The starting design was a 93-residue minibinder of three helices, set against a copper(I)-binding protein from Chromatiaceae.

Target sequence: MPGYASPLLAATLFTALSFSALGAEVSIGDPYARAVPPGQPNSAVFMSLENQTGENQALVGAESAVSEVVELHTHVEEDGMMRMRRIEKIEVPAGETVTLKPGGLHVMLIGLKQPLEPGDTVDLTLTFEDGSRIPVEAPVRRIEVQMQRTAH

Starting design: QDLREEIAEFFAKRYKKMIAKIEKMMEAMEDEDDEDDERELFWQYIMLIEEAYEEFVERFEDIDDEEIEEEANLGFELLDKRLEAMMRRWRRR

The predicted pose of the binder on its target:
Amino acid sequence: MPGYASPLLAATLFTALSFSALGAEVSIGDPYARAVPPGQPNSAVFMSLENQTGENQALVGAESAVSEVVELHTHVEEDGMMRMRRIEKIEVPAGETVTLKPGGLHVMLIGLKQPLEPGDTVDLTLTFEDGSRIPVEAPVRRIEVQMQRTAH
Amino acid sequence: QDLREEIAEFFAKRYKKMIAKIEKMMEAMEDEDDEDDERELFWQYIMLIEEAYEEFVERFEDIDDEEIEEEANLGFELLDKRLEAMMRRWRRR
Repeated sequence: MPGYASPLLAATLFTALSFSALGAEVSIGDPYARAVPPGQPNSAVFMSLENQTGENQALVGAESAVSEVVELHTHVEEDGMMRMRRIEKIEVPAGETVTLKPGGLHVMLIGLKQPLEPGDTVDLTLTFEDGSRIPVEAPVRRIEVQMQRTAH
Repeated sequence: QDLREEIAEFFAKRYKKMIAKIEKMMEAMEDEDDEDDERELFWQYIMLIEEAYEEFVERFEDIDDEEIEEEANLGFELLDKRLEAMMRRWRRR
């Protein structure tokens, strides 16, 4: 009775087909780090997070070699002033885009180890709640007026 | 030009308001040892500049003159430089 053709081989093939699927990642748009004066110990990174995965996602952390600590922050209004507050995660619901911008959600770089001047790039690794890690290259930018964008 | 005058007025008004706000925060803050205070000042500096940018864009959406664009960018650079100097002075207290 030769009945044991390997069920292990079939199971292995089936497992290999269950895919780290493309489209399981959050898409990062227009990342940038804020240029800061020399000697400033902190900066911030802004970007958009577009969730095309079909499942709710959350950004839970970030890392960068340019600073000692990286935190996720938001603003809250207290006593007529906007205040920074550290948060544990940034939710990115299925099919939505969440924007990290000044006055809102952002990635805070604390204890800068180097100057951040226009022309530099900040390398980040974002960690999502599902364990995925996404590398980001954020150009360092100074604020400037751009006529073509203001036409609307 | 009326537009140049409007832009100069925009920066003059925001400059005074922003400086006063940061100085008020610096006066209310405790000793230099409070790292949370320094981070809050930095963030206020970032927010005030970005808010001025958003207001500028909303108010002057039809700028299509390279000299006016350069004047506006100089205005933002001078705001940035002044706030940088205030932060440096605070750190030396």

Binder helix 2 lay across the target's strands, with Phe42 against target Val36 and Met108, Trp43 among target Phe46, His75 and His106, and Glu50 salt-bridged to target Arg34. Helix 3 followed the target loop from Arg142 to Met147, while helix 1 reached target Met81. All structures and outcomes here were computed rather than measured, each effect coming from a comparison of predicted interfaces. Every candidate carried substitutions in the binder and was compared with the incumbent, the best design so far.

With Lys21 to Asn and Glu38 to Lys, the first candidate was predicted to grip the target worse. Lys21 had grazed target Met81, and Glu38 had rested on target Pro41. The variant could not be placed reliably, so contacts did not explain the decline. The starting design remained the incumbent.

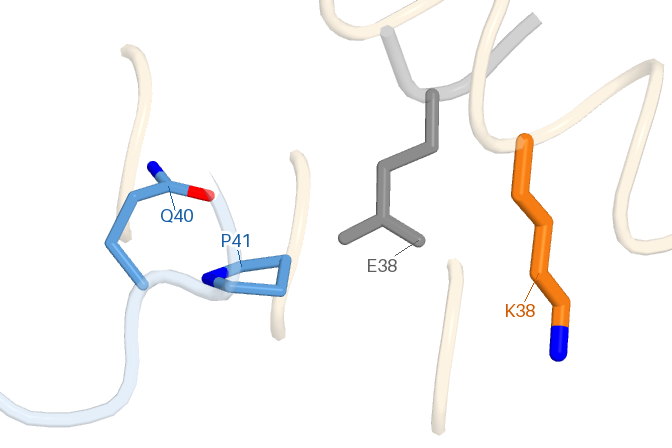
Glu38 to Lys near target Gln40 and Pro41, with the old side chain gray, the new one orange and target residues blue. Only one of the repeated predictions is pictured each time, with dashes for its possible hydrogen bonds; the description keeps to bonds found in a majority of the models.

The predicted affinity conferred by Ile49 to Glu, Val57 to Glu, Glu61 to Lys and Glu84 to His exceeded the incumbent's. Glu49 kept isoleucine's contact with target Ile143 and added a salt bridge to target Arg34, which lost its bridge to binder Asp80. Glutamate plausibly suited this spot because its methylenes can pack while its carboxylate pairs with arginine. Glu57 brushed target Val145, His84 lay on target Pro37 as glutamate had, and Lys61 found no steady partner. No substitution could be credited alone, and all were carried forward.

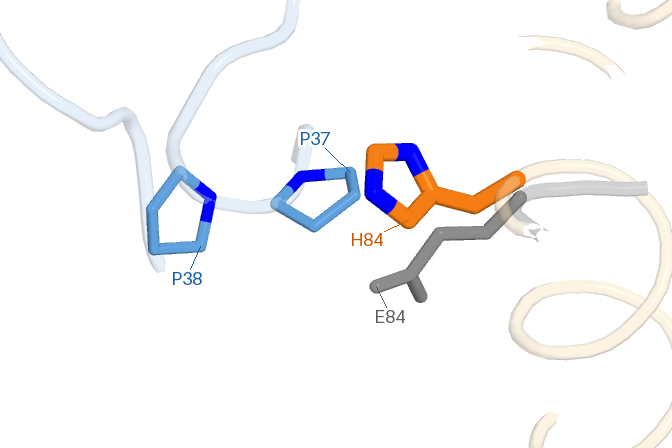
Glu84 to His beside target Pro37 and Pro38.

For Arg39 to Ala and Tyr53 to Ala, the prediction was an improvement over the incumbent. Arg39 had leaned on target Asn42, Met108 and Ile110, whereas alanine only skimmed that patch. Ala53 kept target Ile143 but gave up Val145, against which binder Glu57 now packed. Binder Gln44 also regained a hydrogen bond to the backbone of target Met82. Removing bulk may have let helix 2 settle more comfortably, and both alanines were kept.

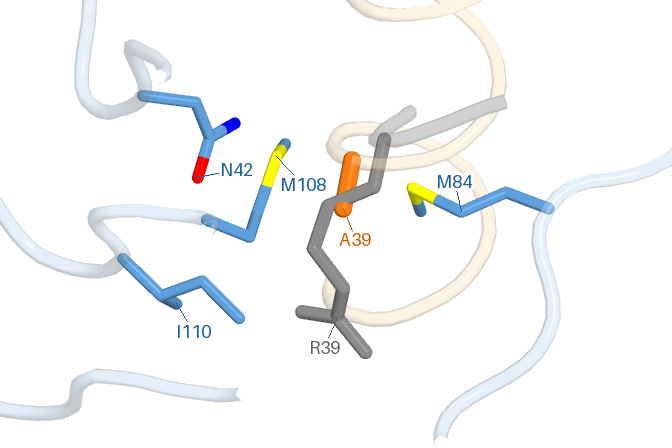
Arg39 to Ala facing target Asn42, Met84, Met108 and Ile110.

As for Glu49 to Leu, Glu50 to Lys, Glu57 to Asp and Glu69 to Lys, the binder ended up with far weaker predicted binding. Positions 49 and 50 both lost their salt bridges to target Arg34, and Lys50 brought a like charge near it. This was a likely cost, even though binder Asp80 recovered its own bridge. Asp57 still hydrogen-bonded to the target backbone, while Lys69 kept its packing on target Met147 but lost the hydrogen bond. The candidate was set aside.

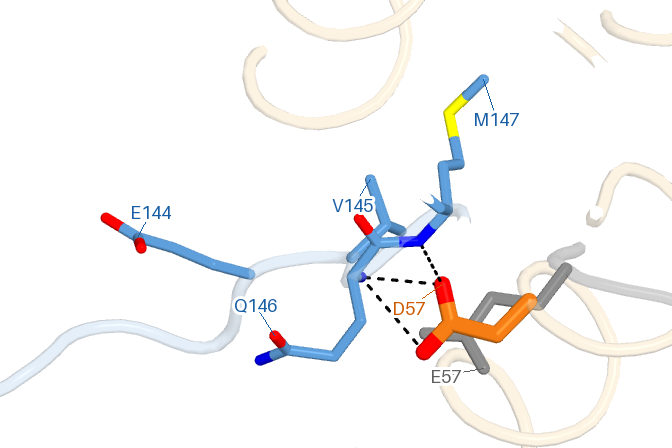
Glu57 to Asp along target Glu144, Val145, Gln146 and Met147.

With Phe60 to Met, Lys61 to Leu, Glu69 to Phe and His84 to Trp, the modelled grip was worse. Positions 60 and 61 lost their faint contact with target Met147. Phe69 spread across target Met147 to Arg149, and Trp84 covered target Ala35 to Pro37 and Arg142. In exchange, these positions gave up hydrogen bonds to the target's Met147 backbone and Gln40, respectively. Broader aromatic packing apparently did not repay the losses, and the incumbent stood.

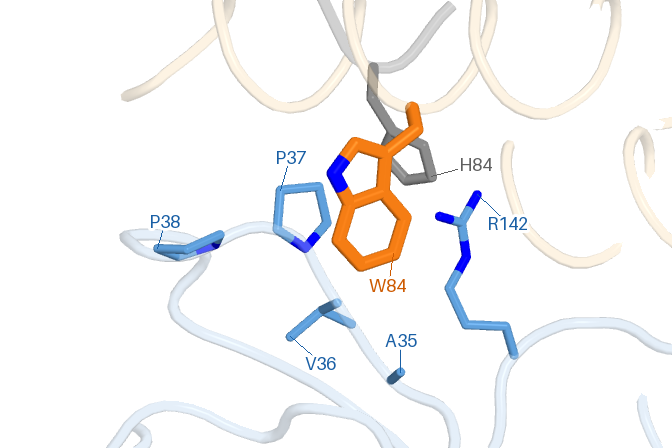
His84 to Trp near target Ala35, Val36, Pro37, Pro38 and Arg142, with the old binder laid onto the new pose.

The affinity expected from Glu49 to Asp and Phe76 to Met trailed the incumbent's by a wide margin. Glu49 had paired with target Arg34, and Phe76 had covered target Ile143 and Val145. Aspartate keeps the charge with less reach, and methionine replaces a rigid ring with a flexible chain. Either might have mattered, but the rejected variant had no dependable pose to inspect.

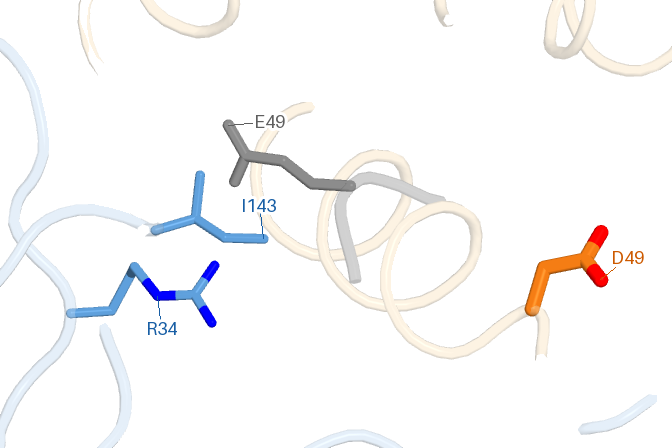
Glu49 to Asp near target Arg34 and Ile143, with the variant laid onto the earlier design's pose.

Ala39 to Trp, Trp43 to Val, Glu49 to Trp and Phe56 to Val brought a steep predicted decline. Trp43 had nestled among target Phe46, Met84, Pro102, Gly103 and His106, and Phe56 had covered target Val145 and Met147. Valine would fill much less of either site, while the new tryptophans might crowd the interface and would remove the acid at 49. These remained inferences, since no trustworthy placement emerged. Nothing was kept.

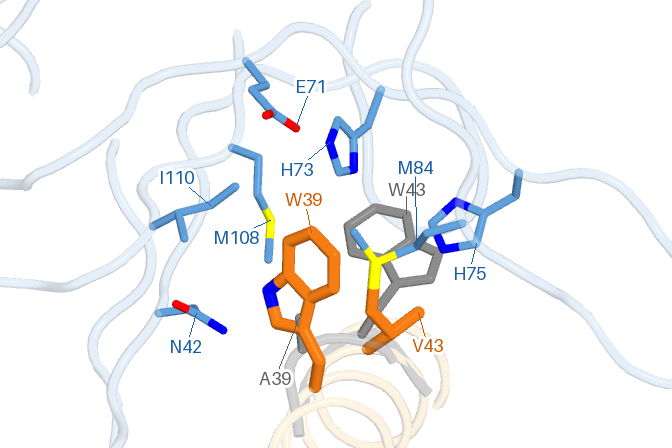
Trp43 to Val and Ala39 to Trp near target Asn42, Glu71, His73, His75, Met84, Met108 and Ile110.

As for Phe42 to Leu and Asp64 to Glu, the binder was predicted to bind better. Leu42 retained target Gln40, Asn42 and Ser43 but let go of Val36 and Met108. Position 64 only grazed target His152, before and after. The smaller hydrophobe may have fitted more easily, though the contacts offered no clear reason for the gain. This became the incumbent.

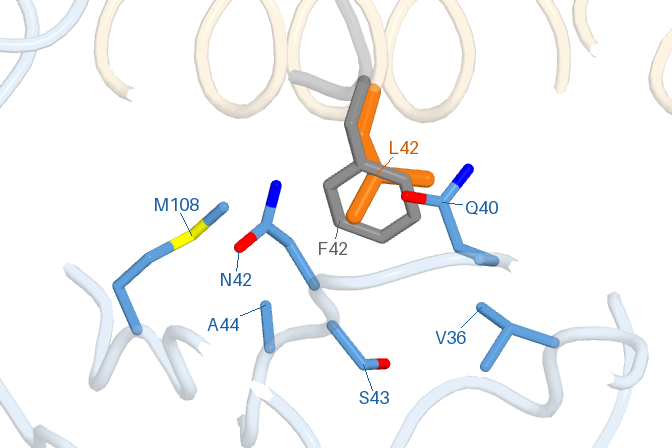
Phe42 to Leu among target Val36, Gln40, Asn42, Ser43, Ala44 and Met108.

With Glu69 to Ala and Phe76 to Val, the computed grip was far worse. Glu69 had packed against target Gln146 and Met147 and hydrogen-bonded to the latter's backbone, whereas alanine made no lasting contact. Val76 still reached target Ile143 but no longer Val145. Together they probably loosened helix 3 from the target loop, and both were discarded.

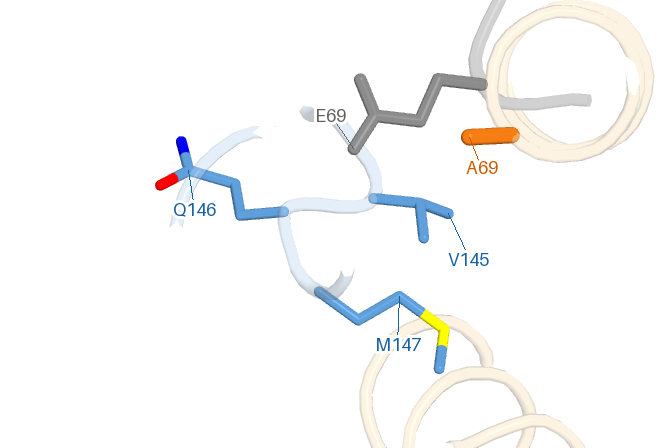
Glu69 to Ala beside target Val145, Gln146 and Met147.

The predicted affinity from Glu40 to Val, Glu50 to Asp, Lys61 to Arg and Asp80 to Gly fell far below the incumbent's. Val40 packed on target Met84 but lost glutamate's hydrogen bond to that backbone and its contact with target Arg83. Asp50 preserved the bridge to target Arg34 but left Ile143. Position 61 still only brushed target Met147, and Gly80 lost a light contact with target Arg142. Glycine also tends to destabilize helices, so several causes were possible. The incumbent stayed.

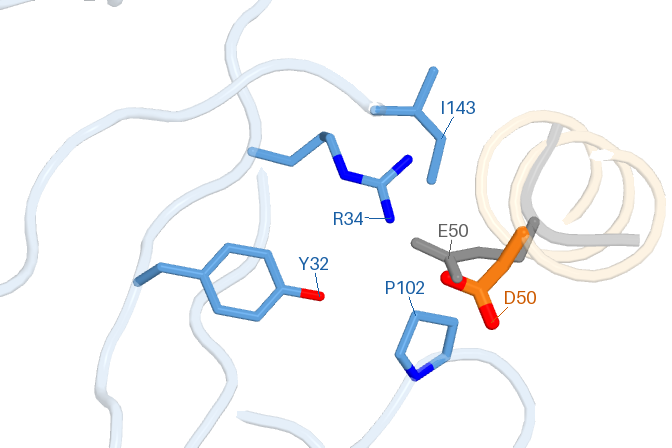
Glu50 to Asp near target Tyr32, Arg34, Pro102 and Ile143.

For Asp36 to Asn, Gln44 to Tyr, Glu51 to Lys and Glu64 to Asp, the prediction was an improvement. Asn36 came lightly against target Glu71, Met84 and Ile110, while Lys51 stayed clear of the target. Tyr44 exchanged a hydrogen bond to the backbone of target Met82 for a glancing contact. Asp64, the original residue, now formed a salt bridge with target Arg149. Binder Lys24 and Met25 also settled on target Met81, although binder Trp43 lost target Phe46 and Pro102. The gain may have come from this overall reseating, and the whole set was adopted.

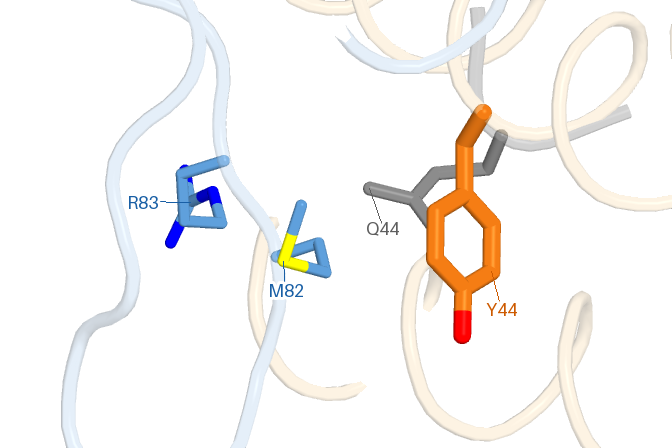
Gln44 to Tyr beside target Met82 and Arg83.

As for Tyr44 to Gly and Asp64 to Gln, the binder ended up with much poorer predicted binding. Neither new residue held a target contact, so the bridge to target Arg149 disappeared. Helix 1 lost its packing on target Met81 and Arg83, even as binder Trp43 recovered earlier partners. Glycine in the middle of helix 2 may have disturbed the seating, but its effect was not isolated. The pair was dropped.

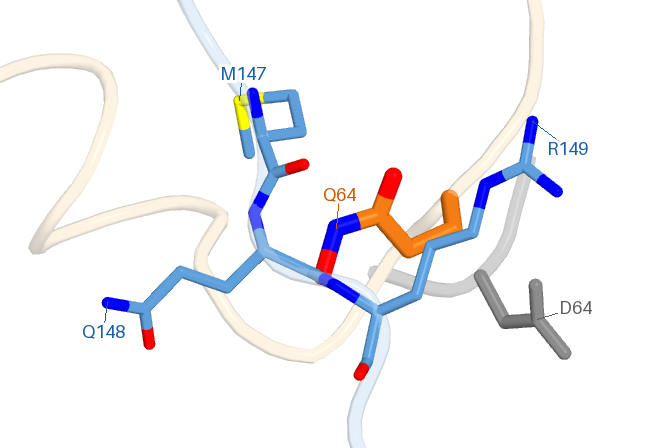
Asp64 to Gln near target Met147, Gln148 and Arg149, with the old binder laid onto the new pose.

With Glu50 to Met and Glu57 to Ser, the binder was expected to grip far worse. Methionine could not reproduce the salt bridge to target Arg34, and serine offered little of glutamate's packing along target Val145 to Met147. The pose was too uncertain to confirm either explanation, and the incumbent was retained.

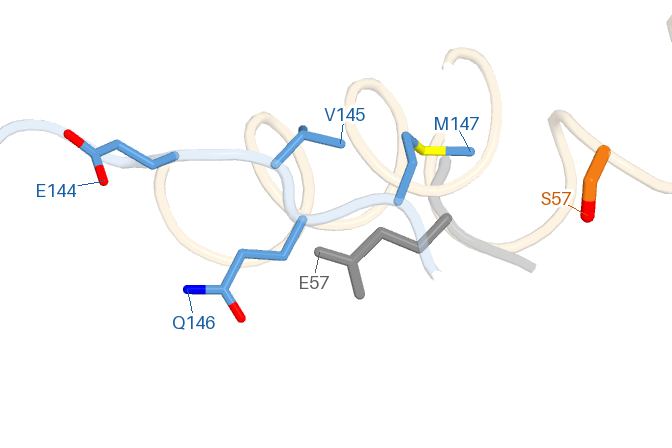
Glu57 to Ser along target Glu144 to Met147, with the variant laid onto the earlier design's pose.

The modelled affinity given by Met29 to Leu, Asn36 to Asp, Ala39 to Leu and Glu49 to Leu lagged far behind the incumbent's. Leu29 just reached target Arg83, and Asp36 retained only a graze of target Met84. Leu39 added packing on target Met84 and Met108, yet helix 1 lost contacts. Leu49 kept target Ile143 without the bridge to Arg34. Crowding at 39 and the missing charge at 49 were both plausible causes, and none of the substitutions was kept.

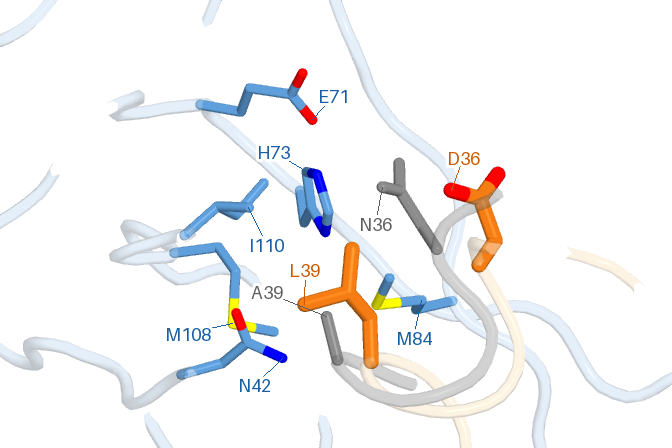
Ala39 to Leu and Asn36 to Asp near target Asn42, Glu71, His73, Met84, Met108 and Ile110.

Glu57 to Lys and Asp64 to Asn produced no real departure from the incumbent's predicted affinity. Lys57 still packed on target Val145 and Met147 but lost the hydrogen bond to the backbone of target Gln146. Asn64 only brushed target Arg149. Neither that hydrogen bond nor the salt bridge therefore appeared essential, which suggested that the bridge alone had not explained the earlier fall with Gly44 and Gln64. The incumbent stayed.

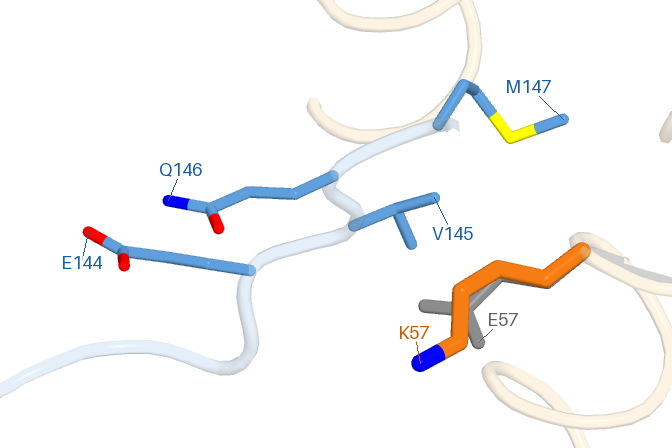
Glu57 to Lys along target Glu144, Val145, Gln146 and Met147.

The best design overall was thus the eleventh candidate, with a confidently modelled interface and far better predicted binding than the start. It carried Asn36, Ala39, Leu42, Tyr44, Glu49, Lys51, Ala53, Glu57, Lys61 and His84 as its substitutions.

Final design: QDLREEIAEFFAKRYKKMIAKIEKMMEAMEDEDDENDEAELLWYYIMLEEKAAEEFEERFKDIDDEEIEEEANLGFELLDKRLHAMMRRWRRR

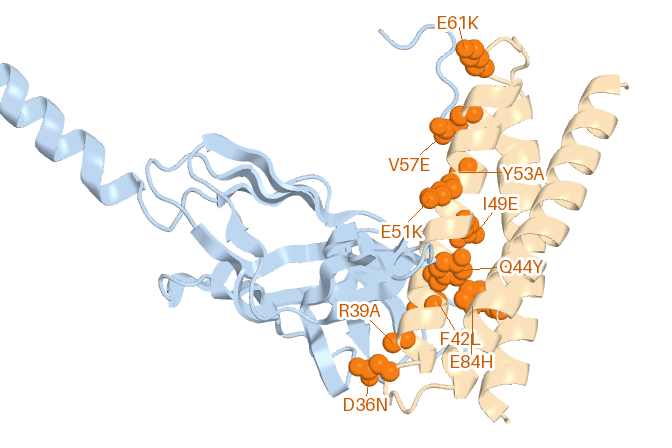
The final complex, with the target pale blue, the binder pale orange and side chains that differ from the start as orange spheres.

Since substitutions always came in groups, the lessons were patterns rather than proofs. The predictions favored glutamates at binder positions 49 and 50, both paired with target Arg34, and every candidate that replaced either glutamate fell sharply. They favored a large aromatic at 43 beside target His75 and His106, and phenylalanines at 56 and 76 over the target's hydrophobic Ile143, Val145 and Met147. Hydrogen bonds to the target backbone from Glu40 and Glu69 also seemed worth preserving, as did the one from His84 to target Gln40.

Elsewhere the predictions favored modest size, with alanine at 39 and 53 and leucine at 42. Position 57 accepted a long side chain of either charge, and 64 tolerated the neutral Asn. They argued against glycine within the helices, shortening the acids at Arg34, shrinking the aromatic anchors, and adding hydrophobic bulk at the expense of polar contacts.